How does a small protein hold on to a surface that is greasy in the middle and charged at the edges? That is the problem posed by this site on a Nudix hydrolase domain-containing protein. A helix and neighbouring strands offer leucines, alanines, valines and aromatic rings, with acidic and basic side chains around them. A binder has to cover the hydrocarbon without stranding polar groups away from water.

The target sequence is: MPGEPAGQTALARLAMVADKLWTGEIRTQYAAICYRRTDDSSGPIEVLLITSRGTGRWVIPKGWPMAKKKPHEVASQEAWEEAGVRGRVRKKAWGHYTYVKRLGDGEFIPAMVQVHLLDVQRMEDDFPERHQRELQWFSPRLAASAVGEPELRGLFARLEEREIQRAAAVASKAG

Our starting design, a helical minibinder of 73 residues, is: DDEADEAALLAAILRLFAEEGARPFRIFRNIALQFVEELRANGDDDLAELIEEVYEDVKREHRRRRRRRRRRR

Here is the predicted structure of the unmutated complex.
């Protein structure tokens, strides 16, 4: 928990966040939904969640902009640094979500996270944060239940819907 | 104190509505939901309910202002 002065409350923090949104003080991050197909290319997908270092909550790999890197390249880099993931990241954004980021000095700031899909090709055992994160694979439905951000839940729900459509198209073609 | 914090939250939300910025308000709503869920998970149901009440009070005032403007036409 932050060592904030006595009297600071969730109301005060939320009011400060509202003021920052009003003045346009919002920071950008880039993230990856790392997915894999179980079995062959015909199986259902799973998505990777990792634990947040601060709160231990389920999140996706994400980080700040990097000099001379495009958004999807940052997402790919963070997926490796935080989860040991290597794969093919999509340049087109899948969507966005927002949350409140606690900065190192105890300040809170709203953050907008641009999300890219990453098709996992392999997992590496040796990566920068291997001892700081728990990693777990979830179905998109279970991932939506596990994360705390409403918009991120929506991104997983949309992925689940896409998989339902894929399954329906395959069944229609076979029938 | 709680009264001062509540007043600060109300004032901040009213400023967001006054700017008519659909994007900043949508972001605020999603963040407020995260705060409410966290508070309830930690057993702070009274505070979670207070945030919801303040938010809904501002929404009602905003809708009331829009209806009055339509009648003036």
């Amino acid at each position: 928990m932050p060592g904030e002065p006595a009297g600071q409350t969730a109301l005060a923090r939320l009011a400060m966040v509202a003021d920052k949104l009003w003045t346009g003080e919002i920071r950008t991050q880039y993230a990856a939904i790392c997915y894999r197909r179980t079995d062959d290319s015909s199986g259902p997908i799973e998505v990777l969640l990792i634990t947040s270092r601060g709160t231990g909550r389920w999140v996706i790999p994400k980080g700040w902009p990097m000099a001379k890197k495009k958004p999807h390249e940052v997402a790919s880099q963070e997926a490796w640094e935080e989860a040991g993931v290597r794969g093919r990241v999509r340049k087109k954004a899948w969507g966005h979500y927002t949350y409140v980021k606690r900065l190192g000095d105890g300040e809170f700031i709203p953050a907008m996270v641009q999300v890219h899909l990453l098709d996992v090709q392999r997992m590496e055992d040796d990566f920068p944060e291997r001892h700081q994160r728990e990693l777990q694979w979830f179905s998109p439905r279970l991932a939506a239940s596990a994360v705390g951000e409403p918009e991120l839940r929506g991104l997983f729900a949309r992925l689940e819907e896409r998989e339902i459509q894929r399954a329906a198209a395959v069944a229609s073609k076979a029938g | 104190d709680d009264e001062a914090d509540e007043a600060a939250l109300l004032a901040a939300i009213l400023r967001l509505f006054a700017e008519e910025g659909a994007r900043p308000f949508r972001i605020f709503r999603n963040i407020a939901l995260q705060f409410v869920e966290e508070l309830r998970a930690n057993g702070d149901d009274d505070l979670a309910e207070l945030i919801e009440e303040v938010y809904e009070d501002v929404k009602r005032e905003h809708r009331r202002r829009r209806r009055r403007r339509r009648r003036r036409r």

Every structure and every effect on binding here comes from a prediction model, so treat them as plausible guesses that have not been measured.

At the start, the binder's first helix follows the target's helix from L11 to W22. Its second helix sets I27, F28, I31 and F35 against the hydrophobic middle of the site, and its third reaches target L11. Each round alters the running best and is compared with it.

## Round 1: L9M

L9M, in the binder's first helix, is predicted to be severely damaging. The leucine rests against target L14 and A15, whereas methionine only grazes A15. Binder D5 also loses its hold on target T9 and L11, and binder A12 leaves target A15, although binder E6 now reaches L11. The longer, more flexible side chain may unsettle this end of the helix, but that is only an inference.

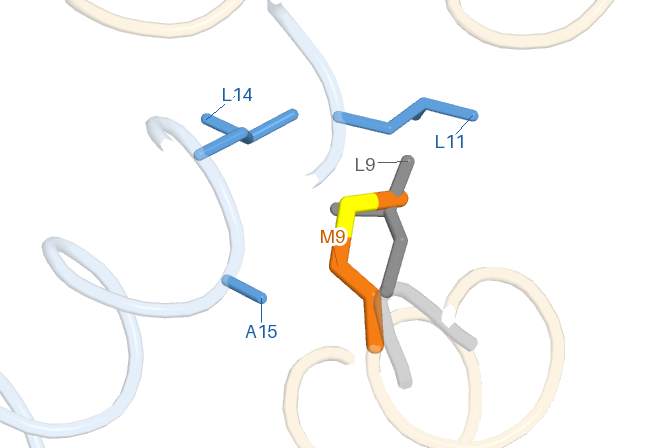
L9M beside target L11, L14 and A15, with the old side chain in gray, the new one in orange and target residues in blue. Dashes in these pictures mark polar contacts in a single prediction; the text counts only contacts that most of the models share.

## Round 2: F17I/L47E

With F17I/L47E, the design is predicted to bind more tightly. Position 17, in the first helix, has no lasting contact with the target before or after. In the third helix, L47 lies against target L11, while its replacement lies against A10 and hydrogen bonds to that residue's backbone.

Backbone NH groups near the start of a helix often lack partners, so a carboxylate plausibly suits this spot. The changes come together, however, and neither can claim the gain alone. Both enter the running best.

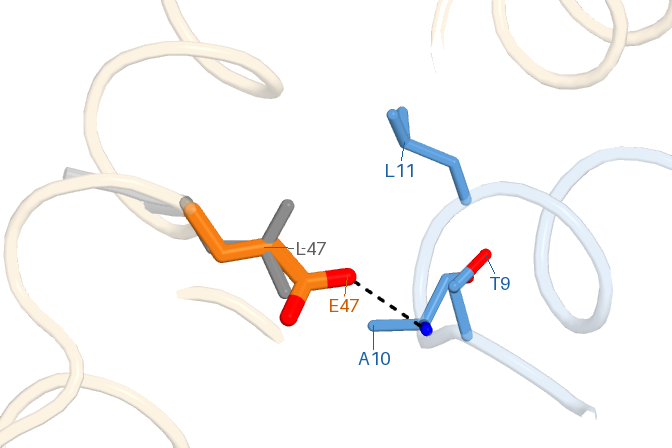
L47E with target T9, A10 and L11.

## Round 3: D1S/E19D

D1S/E19D is predicted to be tolerated, with no clear gain. The binder's first residue stays clear of the target either way. At position 19, the shorter aspartate keeps the contact with target W22 and adds a hydrogen bond to it. An exposed hydrogen bond competes with water, which may be why this one buys nothing evident. Neither change is kept.

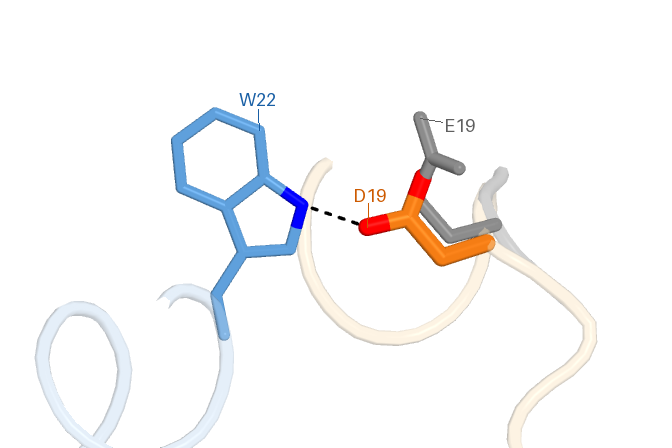
E19D next to target W22.

## Round 4: N30Y/Q34R

For N30Y/Q34R, the prediction is much weaker binding. In the binder's second helix, N30 hydrogen bonds to target E151, and Q34 hydrogen bonds to the backbone of T98 while lying against Y99, E149 and P150. The variant cannot be placed reliably, so we have no new contacts to read. Larger side chains may simply not fit here, though we cannot tell which change is responsible.

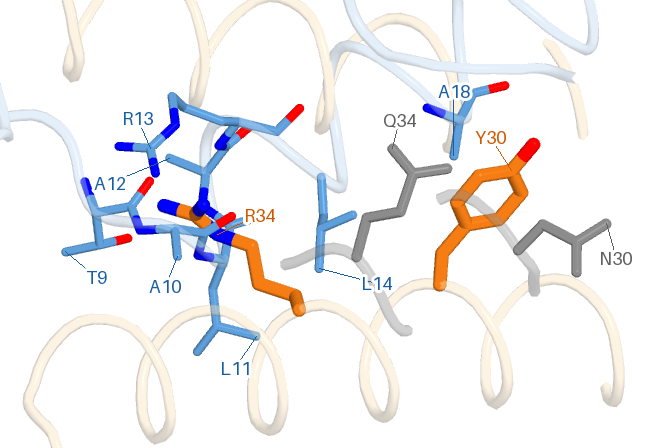
The N30Y/Q34R variant laid onto the earlier design's pose, with target T9 through L14 and A18 drawn.

## Round 5: F35Y

F35Y adds a single hydroxyl and is predicted to be damaging. The phenylalanine, in the second helix, sits among target A10, R13, L14 and V100. Tyrosine keeps all but A10, and binder Q34 slips away from target Y99. In this version of the binder, making room for the hydroxyl may cost some close fit. The running best keeps F35.

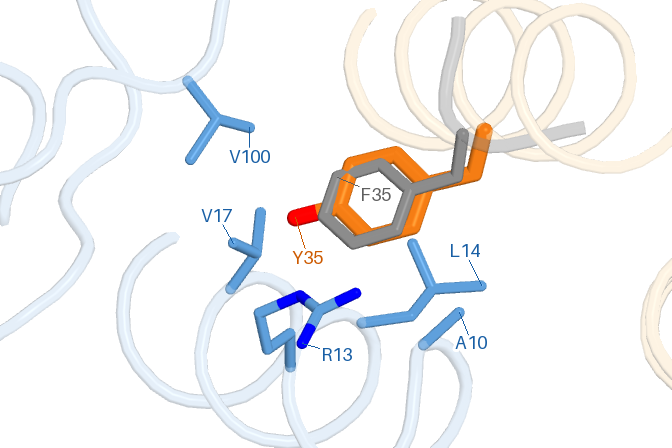
F35Y among target A10, R13, L14, V17 and V100.

## Round 6: E6A/E19Y

Predicted binding is essentially unchanged by E6A/E19Y, both in the first helix. Alanine only brushes target L11, which the glutamate reaches, and tyrosine takes over the contact with target W22. Unless the effects cancel, neither position seems demanding. The pair is not carried forward.

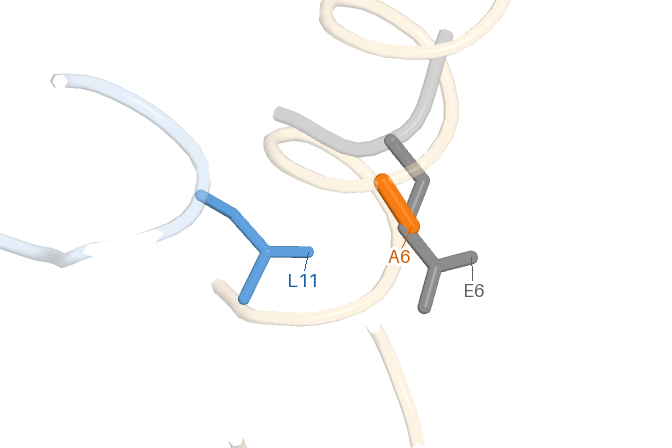
E6A beside target L11.

## Round 7: R23H/E47W/L50Y

R23H/E47W/L50Y is expected to be very damaging. Position 23, in the second helix, only skims target M112 with either side chain. In the third helix, tryptophan reaches target L11 but gives up the glutamate's hydrogen bond to the A10 backbone, and tyrosine largely loses the leucine's contact with L11. Bulky rings look like a poor match for this corner, though the round cannot apportion the blame.

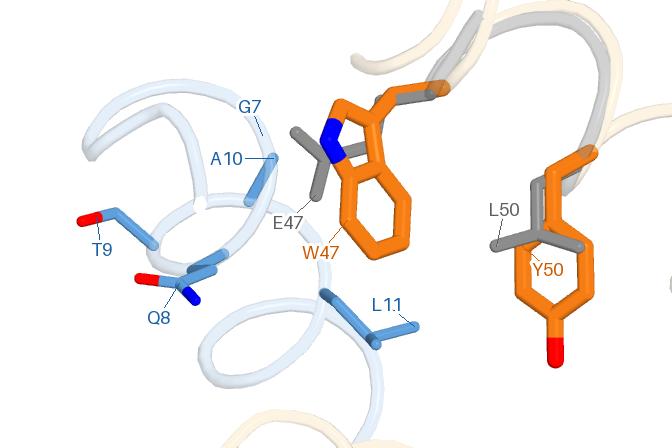
E47W and L50Y with the target stretch from G7 to L11.

## Round 8: L9K/G21N/Q34M

The combination L9K/G21N/Q34M is predicted to be tolerated. Lysine lets go of target L14 and A15, and loop position 21 stays off the target. Methionine still lies against target Y99, E149 and P150, but without the hydrogen bond to T98, and binder I31 loses target Y99.

Filling the space at 34 may therefore matter more than making that bond. Notice, too, that the contacts of binder L9 are dispensable here, so their loss alone does not explain round 1. The running best stands.

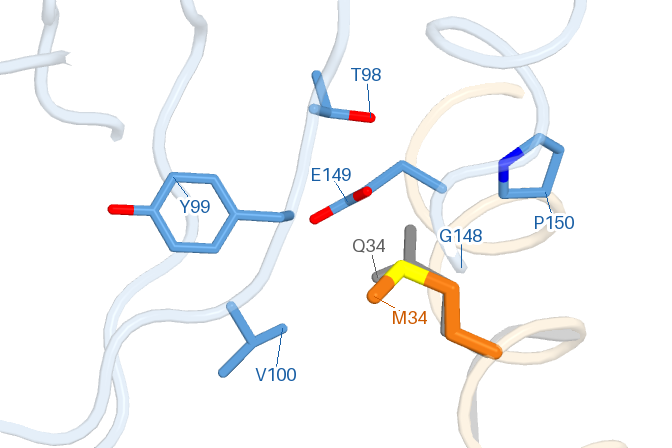
Q34M with target T98, Y99, V100, G148, E149 and P150.

## Round 9: E6N/Q34G/F35L

A large drop in predicted binding follows E6N/Q34G/F35L. Asparagine hardly reaches target L11. Glycine gives up the glutamine's hydrogen bond and merely brushes target G148 and P150, while leucine retains only A10 from the ring's former neighbours. New contacts elsewhere, including a salt bridge from binder E38 to target R13, do not compensate. Shrinking adjacent side chains probably hollows out the interface, and glycine may also destabilize the helix.

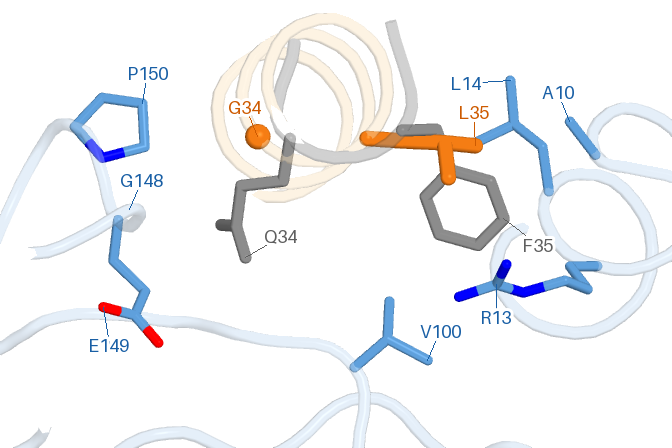
Q34G and F35L with target A10, R13, L14, V100 and G148 through P150.

## Round 10: I13R

I13R is predicted to be advantageous. The isoleucine, in the first helix, has no consistent target contact, but arginine extends to target D19 and forms a salt bridge. Binder I17 also gains target L21, and binder I51 gains target A10.

This time a single change earns the credit. The likely reason is reach combined with charge: a long, positive side chain finds an acid at the edge of the hydrophobic patch. I13R joins the running best.

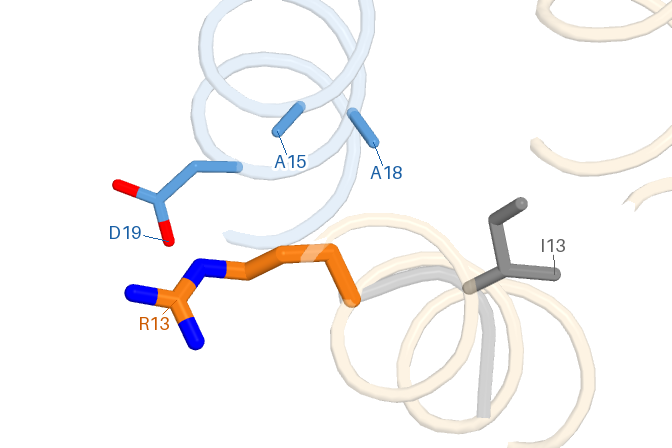
I13R with target A15, A18 and D19.

## Round 11: E20Y

The design carrying E20Y is predicted to bind far more weakly. Both side chains touch target W22 from the end of the first helix. Farther away, binder E6 loses target T9 and L11, while binder L10 gains L11 and binder R26 pairs with target E151. The local contact does not explain the loss, but the distant differences suggest that the helix sits differently. E20 stays.

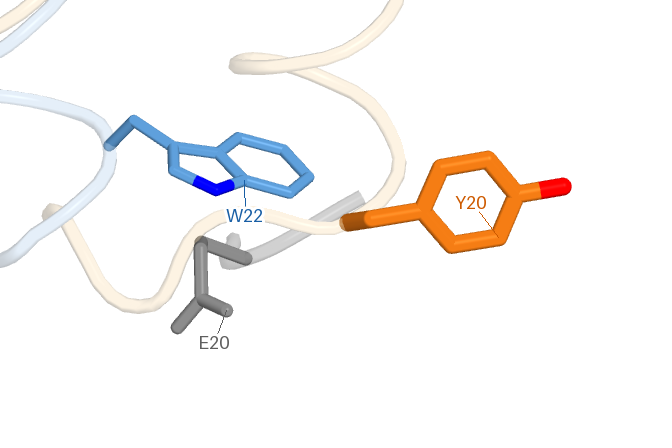
E20Y beside target W22.

## Round 12: E6T/F35Y/E38R

Together, E6T/F35Y/E38R are predicted to tighten binding. Threonine trades the glutamate's hydrogen bond to target T9 for contact with A12, and keeps L11. Tyrosine now retains all the phenylalanine's neighbours, including target A10. Binder R13 gains target A18, while binder L9, L10 and I17 each shed a hydrophobic contact.

In the second helix, E38R replaces a salt bridge to target R57 with a close approach of like charges. Arginines can stack, but these contacts do not readily explain the gain. Since F35Y alone is predicted to be damaging in round 5, either its effect depends on its surroundings or the other changes outweigh it. All three are carried forward.

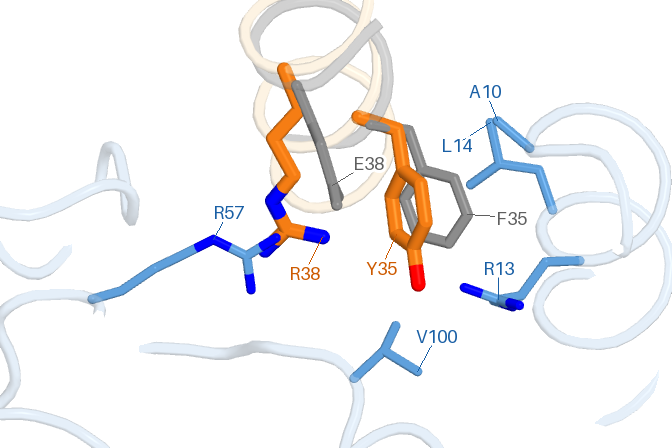
F35Y and E38R with target A10, R13, L14, R57 and V100.

## Round 13: G21R/L33I

Weaker binding is predicted for G21R/L33I. The arginine reaches from the loop to target W22 and hydrogen bonds to its backbone. Isoleucine, in the second helix, keeps the leucine's contact with target P150, but neighbouring binder A32 loses target L14. A side chain that branches close to the backbone is less comfortable in a helix, though either change could be the cause. Both are dropped.

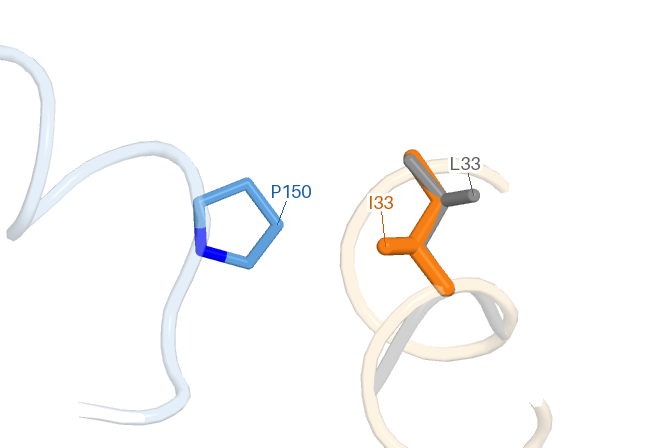
L33I next to target P150.

## Round 14: G21R

On its own, G21R is predicted to be highly damaging. Neither glycine nor arginine holds a contact with the target here, and binder L10 even gains target L14, so the interface offers no explanation. The turn may need a backbone shape that glycine and asparagine, tolerated in round 8, adopt more easily than arginine. This result also weakens the case against L33I.

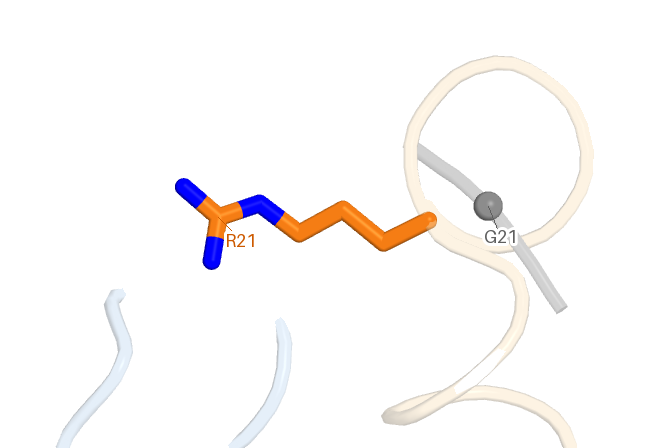
G21R, with no target residue close enough to draw.

## Round 15: E20Y

Tried on the current running best, E20Y is again predicted to weaken binding greatly. The glutamate only grazes target W22, and the tyrosine finds no stable partner. The pose shifts, separating binder R13 from target A18, binder Y35 from target V100 and binder R38 from target R57. As in round 11, this change appears to disturb how the binder sits well beyond the position itself.

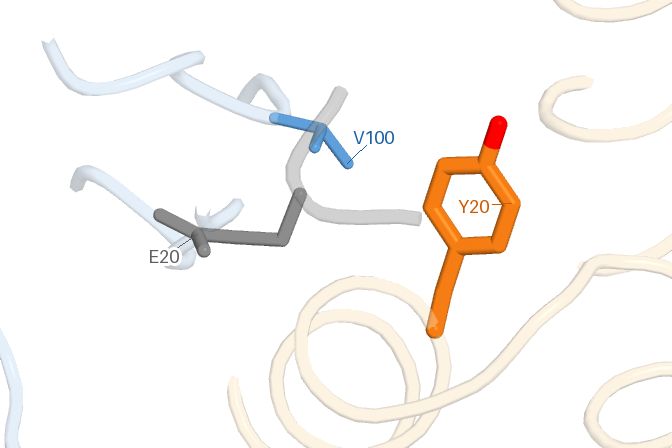
E20Y, with the old binder laid onto the new pose and target V100 drawn.

## What the target wants

The best design overall comes from round 12 and carries E6T/I13R/F17I/F35Y/E38R/L47E. It is predicted to bind far more tightly than the start, with a confidently modelled interface.

Its sequence is: DDEADTAALLAARLRLIAEEGARPFRIFRNIALQYVERLRANGDDDEAELIEEVYEDVKREHRRRRRRRRRRR

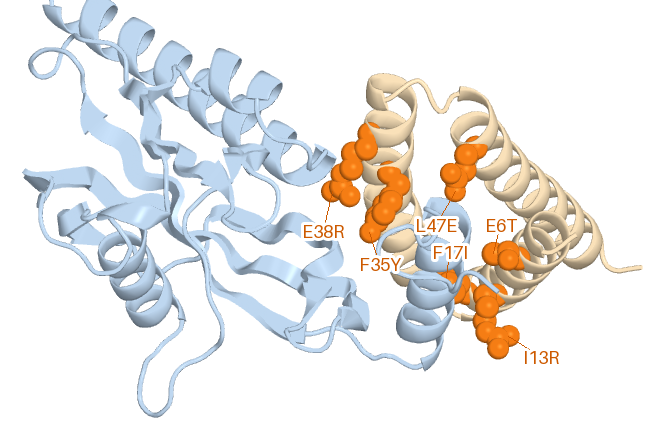
The whole final complex, with the target in pale blue, the binder in pale orange and side chains that differ from the start as orange spheres.

The predictions favor a hydrophobic face on the binder's second helix. Binder I27, F28 and I31, never varied here, cover target L14, V17, A18, L21 and the adjoining strands. Beside them, position 34 appears to need a side chain that fills its space, such as glutamine or methionine, and position 35 an aromatic ring, with the choice depending on context.

At the edges, the clearest preference is for arginine at binder position 13, facing target D19. Glutamate at 47, against the backbone of target A10 and L11, is also favored, though never tested alone. Binder N30 and E37 keep their polar links to target E151 and R153, whereas the salt bridge to target R57 seems dispensable.

The predictions argue against methionine at binder position 9, tyrosine at 20 and arginine at 21. They also disfavor enlarging 30 and 34 together, shrinking 34 and 35 together, and the combination that puts large rings at 47 and 50. An added contact is not enough by itself: the favored designs keep the hydrophobic middle filled and the turn after the first helix intact.